Shaping a nanobody for a small, acid-soluble spore protein

How do you grip a surface that mixes oil and charge? Our target, a small, acid-soluble spore protein of the alpha/beta type from Bacillota, begins with a lysine-rich stretch and continues into helices where nonpolar side chains lie among charged ones. A binder has to cover the greasy parts without cutting charges off from water and leaving them unpaired.

Target sequence: MSKSSKKAKPPSARDLMKMEIAAELGLAEKVKELGWAGLSAQEAGIIGGKMSQRLRQQGRANSNTRKQG

Starting nanobody: QVQLVESGGGLVQAGDSLRLSCAASGRLSLVVELGWFRQAPGKERERVASINLFFGNTDYADSVKGRFTISRDNAKRTLYLQMNTLKPEDTAVYYCAATGFSGRYYWGQGTQVTVSS

The two are predicted to dock like this:
């Protein structure tokens, strides 16, 4: 019932994060049209930095969860 | 506020080819993935093919691999499904679908594909 697969396979968690960050920065249409390689070095760097920040926050939360285990 | 309009369906014989088109309009900035689904009478709607708009990767149902090809023309905001070597079991209403970050689906009205033996 709730397992009805009306939707394509979800992107990986990392891919979802990258797409969300690009959309938050207003770069979604640029990526869709030109590809990730069409971004400037500055744009790519900002995305990479925000991904690293989120992964560190996620790692801290996961570490605490495992520690409380 | 995404509108999808399918075209290109029809009646064909087994072994024939057919190309479906889907014109997309509206707030496409919200869309992550486009795809084709189909629903035969009395069956649940099933995914046929999809394409991620950020990464370009595609995915296909096992039943259509090697016979169907999804593609898009981003400039024309058009999604295609090339269907080769059609079989009677491919008979269905074919729907263009879009999904965004929220997981909400937007659907077209469908186009009938009928494959006679």
């Amino acid at each position: 019932m709730s397992k009805s697969s009306k939707k394509a396979k979800p992107p990986s968690a990392r891919d979802l994060m990258k797409m969300e960050i690009a959309a938050e920065l207003g770069l979604a249409e640029k990526v869709k049209e030109l590809g990730w390689a069409g971004l400037s070095a500055q744009e790519a760097g900002i995305i990479g930095g925000k991904m690293s920040q989120r992964l560190r926050q996620q790692g801290r939360a996961n570490s605490n969860t495992r520690k409380q285990g | 506020q995404v509108q999808l309009v399918e075209s290109g369906g029809g009646l064909v014989q087994a072994g024939d080819s057919l190309r479906l088109s889907c014109a997309a309009s509206g707030r496409l900035s919200l869309v992550v993935e486009l795809g084709w689904f189909r629903q035969a009478p009395g069956k649940e709607r099933e995914r046929v093919a999809s394409i991620n708009l950020f990464f370009g990767n595609t995915d296909y149902a096992d039943s259509v691999k090697g016979r169907f090809t999804i593609s898009r023309d981003n400039a024309k905001r058009t999604l295609y499904l090339q269907m080769n070597t059609l079989k009677p079991e491919d008979t269905a209403v074919y729907y263009c679908a879009a999904t965004g970050f929220s997981g909400r689906y937007y659907w077209g009205q469908g186009t009938q594909v009928t494959v006679s033996s």

Every structure and binding effect here is computed, and however plausible, none has been measured. Numbering runs sequentially along each chain, without an antibody scheme.

At the start, the nanobody's Phe54 and Phe55 in CDR2, Phe101 in CDR3 and Val32 in CDR1 gather around the target's Met19. Its Leu53 lies against the target's Lys32, which also forms hydrogen bonds with the CDR1 backbone. Each variant is compared with its parent, the best design so far, and mutations always refer to the nanobody.

1. We begin in CDR3 with Y105E, which is predicted to bind worse. Neither tyrosine nor glutamate keeps a lasting hold on the target, so the contacts offer no explanation. The ring may help support its own loop.

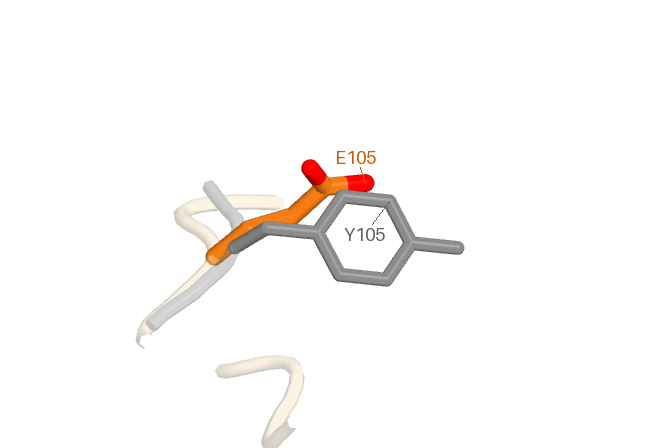
Y105E, with no target residue near enough to draw; close-ups show the old side chain in gray, the new in orange and any target residues in blue. Dashes in these pictures mark polar contacts in a single prediction; the text follows the consensus of the predictions, so the two can differ.

2. For L53I in CDR2, the predicted effect is strongly negative. Leucine rests against the target's Lys32, whereas with isoleucine the complex cannot be modelled reliably. The two are equal in size, so shape may be at issue: isoleucine branches closer to the backbone.

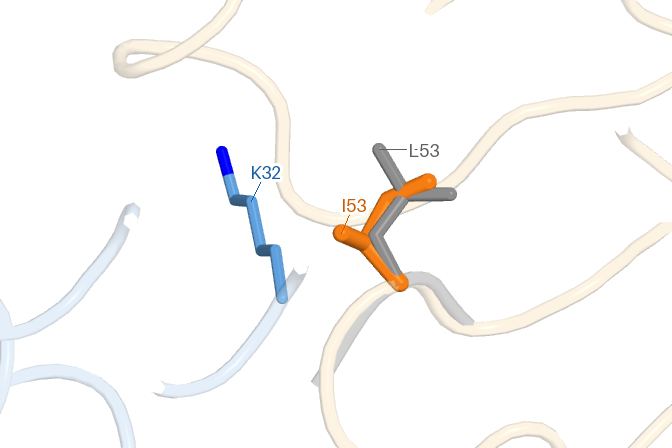
L53I beside the target's Lys32, with the variant laid onto the parent's pose.

3. Pairing E33Q in CDR1 with L53A gives a variant predicted to bind worse, with an uncertain pose. The nanobody's Glu33 has no stable contact in this parent, while alanine removes most of the side chain that meets the target's Lys32. That loss is a plausible cause, but we cannot separate the mutations.

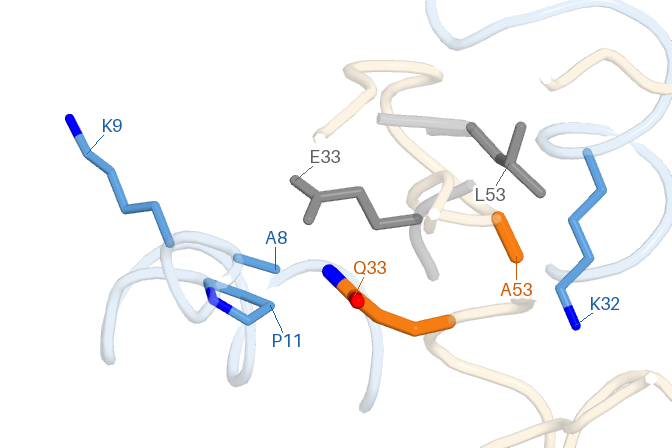
L53A and E33Q, with the target's Ala8, Lys9, Pro11 and Lys32.

4. With G56S in CDR2, the nanobody is predicted to bind better. Neither residue holds steadily to the target, leaving the gain unexplained by contacts. Serine is less flexible than glycine and might settle the loop carrying Phe54 and Phe55. This variant becomes the parent.

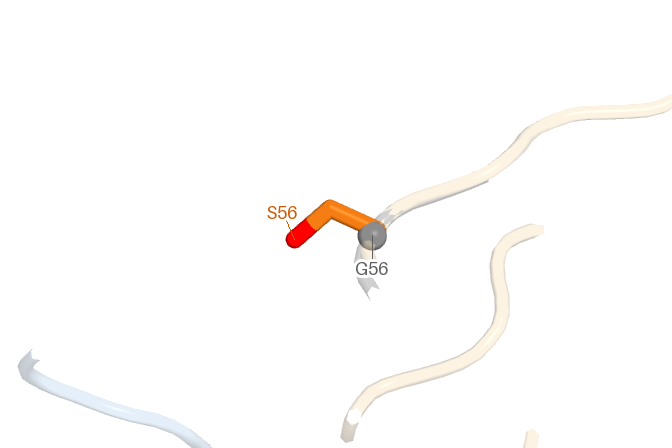
G56S, with no target residue close enough to appear.

5. Now Y105E is made on the Ser56 parent, and its predicted effect is negative. The pose shifts, although position 105 again has no persistent target contact with either side chain. Seeing the penalty in both backgrounds suggests an indirect role for the tyrosine, which stays.

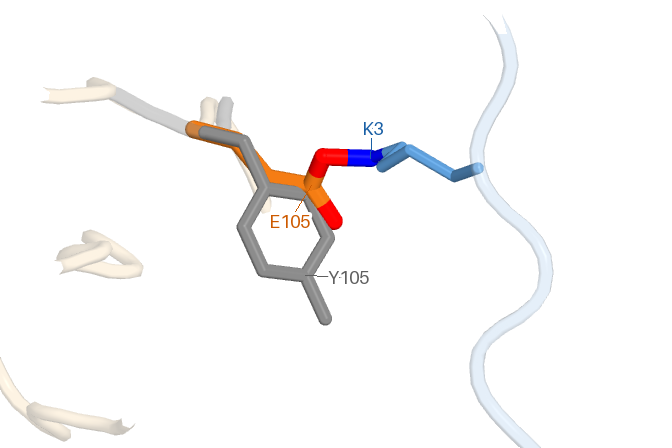
Y105E, with the target's Lys3.

6. The CDR3 mutation F101L is predicted to bind much worse. Phenylalanine spreads across the target's Leu16, Met19, Glu20 and Ala23, while leucine reaches only Met19. In this parent, the smaller side chain apparently cannot cover the helix as a flat ring does.

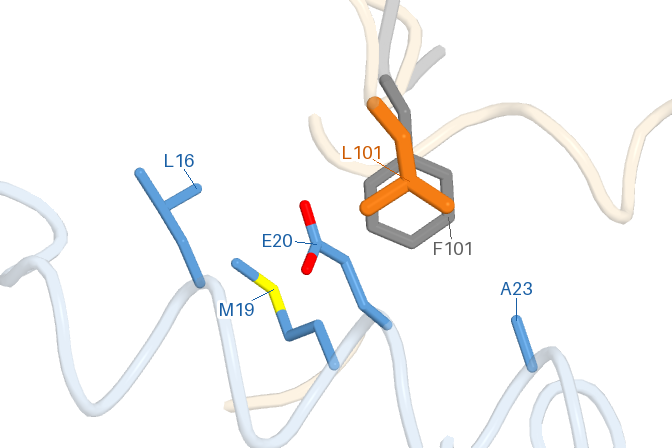
F101L against the target's Leu16, Met19, Glu20 and Ala23.

7. Moving to CDR2, F54I has a large negative predicted effect. Phe54 nestles among the target's Met19, Ala28, Val31, Lys32 and Trp36, and its backbone forms a hydrogen bond with Trp36. Isoleucine yields no dependable pose, suggesting that being nonpolar is not enough to fill this space.

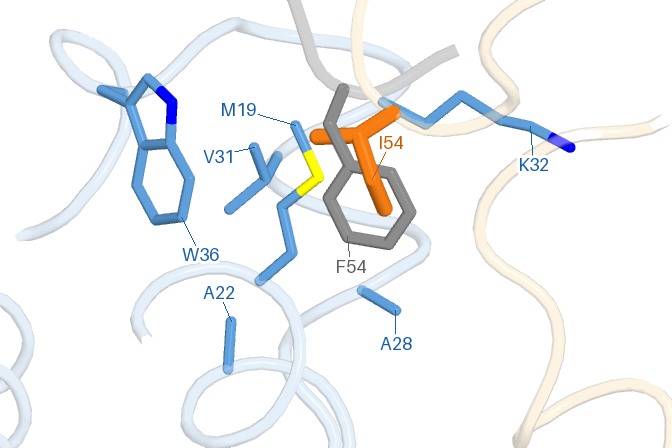
F54I among the target's Met19, Ala22, Ala28, Val31, Lys32 and Trp36.

8. Nearby, N52D is predicted to bind far worse. Asparagine only grazes the target's Met19, and with aspartate the placement of the nanobody becomes doubtful. The shape hardly changes, so the cost may come from putting a charge beside a nonpolar patch, or from losing a hydrogen-bond donor within CDR2.

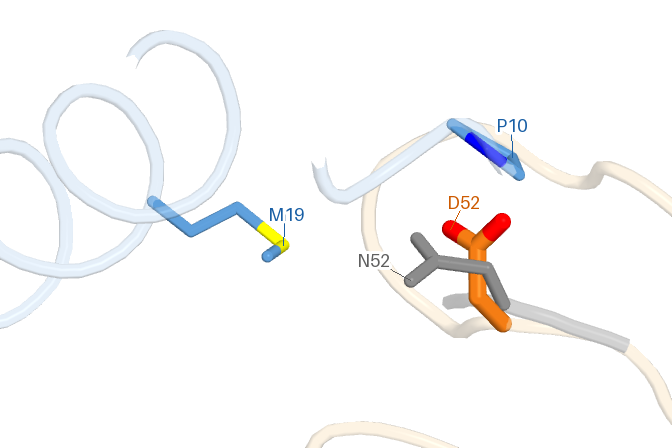
N52D near the target's Pro10 and Met19, laid onto the parent's pose.

9. Together, L28T in CDR1 and T99E in CDR3 have a positive predicted effect. Position 28 keeps its backbone hydrogen bond to the target's Lys32. Thr99 had no regular partner, but Glu99 forms a salt bridge with the target's Lys7. The nanobody's Glu33 now also packs and pairs with that lysine, and framework Glu44 gains a hydrogen bond to the target's Ser2, although Phe101 lets go of Leu16. Charge pairing is an attractive explanation, but neither mutation is tested alone. Both are carried forward.

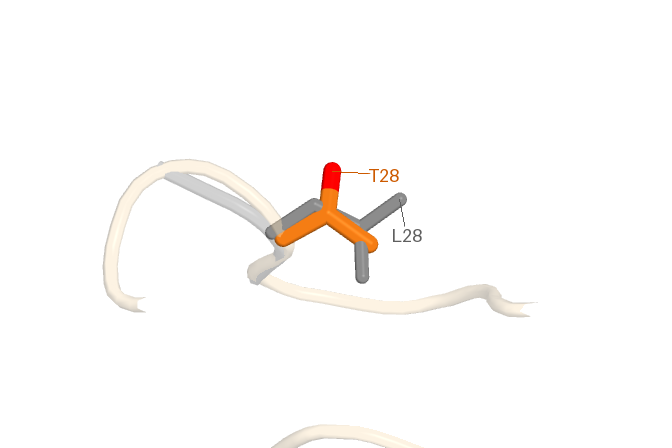
L28T, with no target residue within drawing distance.

10. Next comes F54P, predicted to bind much worse. No trustworthy pose remains in which to look for the phenylalanine's contacts with the target's Met19, Trp36 and their neighbors. Proline removes the aromatic ring and constrains the backbone, and either change could spoil the fit.

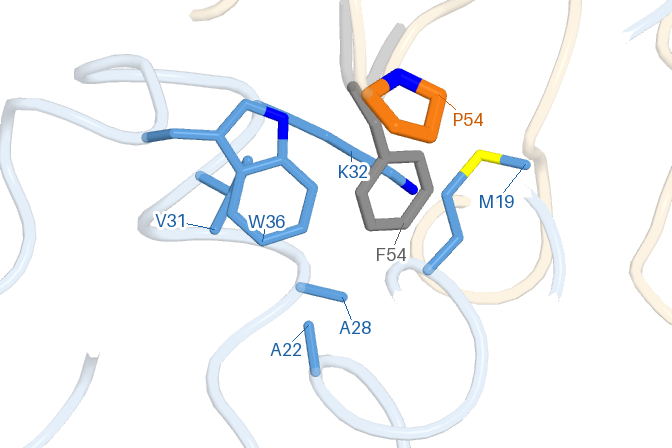
F54P laid onto the parent's pose, with the target's Met19, Ala22, Ala28, Val31, Lys32 and Trp36.

11. Combining T28S with L53M makes the predicted effect sharply negative. In the parent both positions engage the target's Lys32, Thr28 through its backbone and Leu53 by packing. The variant's pose is too uncertain to interpret. Trouble at position 53 would fit the earlier variants, but serine may share the blame.

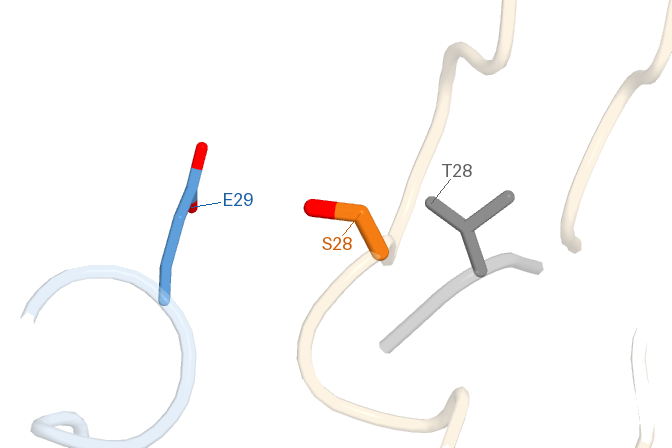
T28S, with the target's Glu29.

12. Back in CDR3, F101P is predicted to bind far worse. The parent's ring lies over the target's Met19, Glu20 and Ala23, while the proline variant has no convincing placement. Proline probably gives up that coverage and may also reshape the loop.

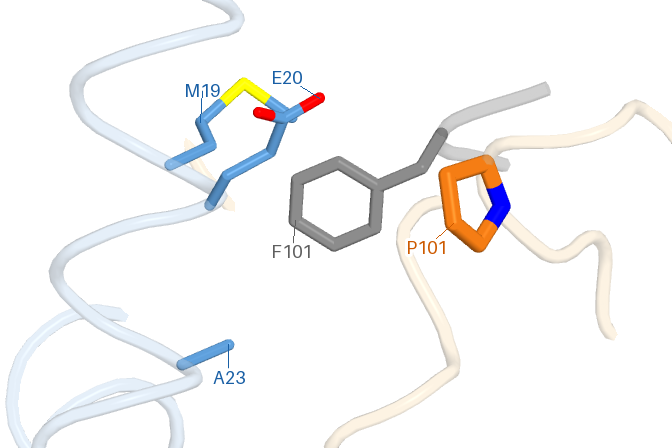
F101P beside the target's Met19, Glu20 and Ala23.

13. For F55I in CDR2, we get a strongly negative predicted effect. Phe55 touches the target's Asp15, Met19 and Trp36, and with isoleucine the model cannot settle on a pose. A broad aromatic face likely suits the neighboring methionine and tryptophan better than a short, branched chain does.

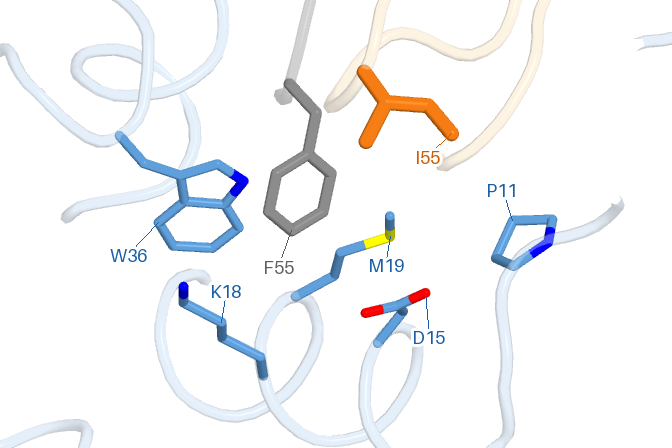
F55I with the target's Pro11, Asp15, Lys18, Met19 and Trp36.

14. The variant carrying E33L in CDR1 is predicted to bind much worse. Glutamate packs against the target's Lys7 and forms a salt bridge with it, and leucine keeps neither interaction. In the framework, Glu44 loses the target's Ser2, and Arg47 loses Ser5 and Lys7. A new backbone hydrogen bond from the nanobody's Thr58 to the target's Ala8 evidently falls short of compensating. The acid seems to help anchor this whole stretch.

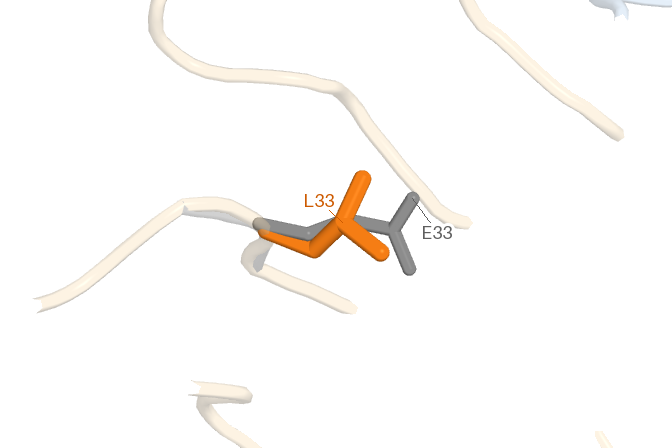
E33L, with no target residue near enough to show.

15. At position 53, L53Y has a large negative predicted effect. Leucine's packing against the target's Lys32 gives way to an unreliable pose. Tyrosine may simply be too bulky, and the series as a whole points to a close fit for leucine.

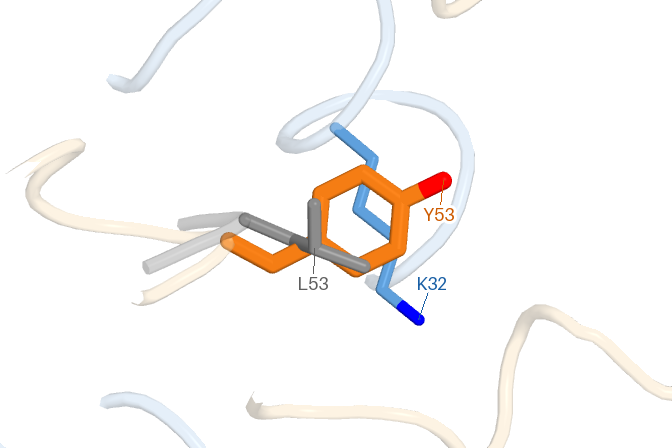
L53Y beside the target's Lys32.

16. In CDR1, V32Y is predicted to bind better. Valine touches only the target's Met19. Tyrosine keeps that contact, extends to Pro11 and Leu16, and forms a hydrogen bond with Lys7. A nonpolar ring with a polar tip seems well suited to this junction between the helix and the lysine-rich stretch. We have a new parent.

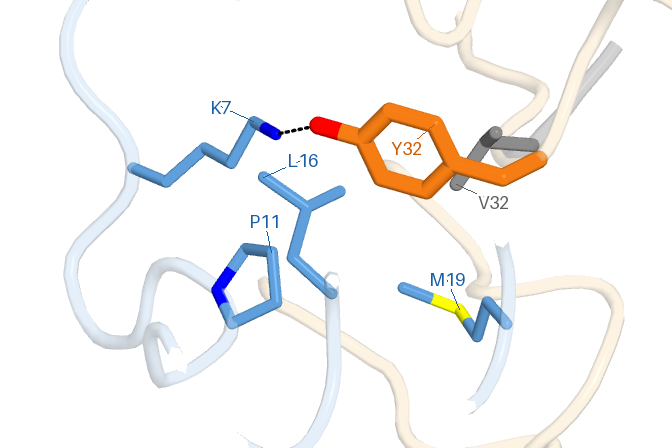
V32Y with the target's Lys7, Pro11, Leu16 and Met19.

17. With D59G in CDR2 and F101L together, predicted binding is essentially unchanged. Asp59 packs against the target's Ala8 and hydrogen-bonds to its backbone, while glycine merely brushes Lys6, Lys7 and Ala8. Leu101 keeps Met19 and Glu20 but loses Leu16 and Ala23, both reached by this parent's phenylalanine. In the framework, Arg47 gains contact with the target's Lys6, and Arg72 loses its hydrogen bond to the Lys32 backbone. Why is leucine tolerated this time? Gly59 or the mutations adopted since its earlier test may compensate, but the contacts do not settle it. The parent stays.

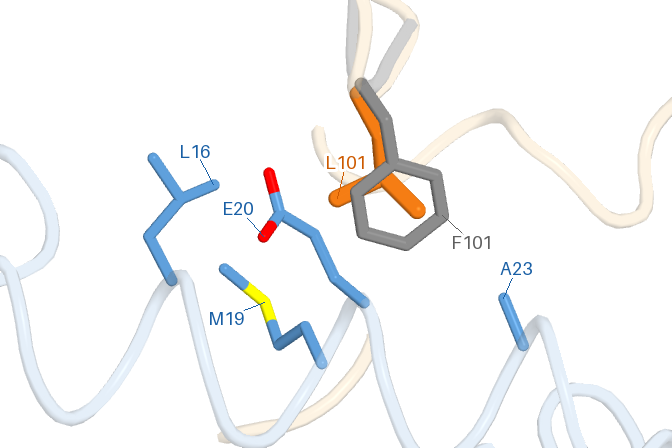
F101L with the target's Leu16, Met19, Glu20 and Ala23.

18. The CDR2 pair F55L and D59W is predicted to bind far worse. Leu55 loses the target's Asp15 and Met19 and only skims Trp36. Trp59 lies along Lys6, Lys7 and Ala8 but gives up the hydrogen bond to the Ala8 backbone. The hydrogen bonds from Tyr32 to the target's Lys7 and from the Phe54 backbone to Trp36 also disappear. Losing the ring at 55 would be consistent with F55I, though either mutation could be responsible.

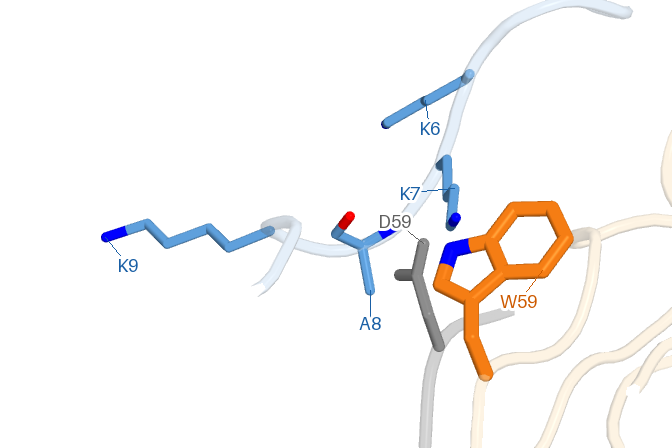
D59W alongside the target's Lys6, Lys7, Ala8 and Lys9.

The best design overall is variant 16, carrying L28T, V32Y, G56S and T99E. It is predicted to bind far better than the starting nanobody, and its interface is modelled with confidence.

Final nanobody: QVQLVESGGGLVQAGDSLRLSCAASGRTSLVYELGWFRQAPGKERERVASINLFFSNTDYADSVKGRFTISRDNAKRTLYLQMNTLKPEDTAVYYCAAEGFSGRYYWGQGTQVTVSS

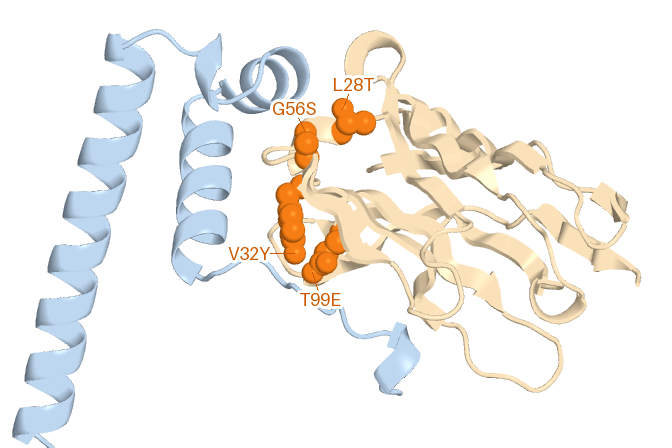
The final complex, with the target in pale blue, the nanobody in pale orange and side chains that differ from the start as orange spheres.

So what does this target want? On its helices, the predictions favor aromatic rings around Met19: the nanobody's Phe54 and Phe55 toward the target's Trp36, Phe101 toward Ala23, and Tyr32 reaching Pro11 and Leu16. The target's Lys32 is best served by leucine at 53 and backbone hydrogen bonds from the nanobody's Thr28 and Val31. For the target's Lys7, the favored arrangement is Tyr32 together with acids at 33 and 99, the evidence for Glu33 being more direct. Ser56 and Tyr105 are preferred despite having no steady contact.

The predictions argue against losing the rings at 54 and 55, replacing Leu53, putting aspartate at 52 or glutamate at 105, and trading Glu33 for a nonpolar residue. At 101, proline is disfavored and leucine is tolerated in only one combination, so phenylalanine remains the safer choice.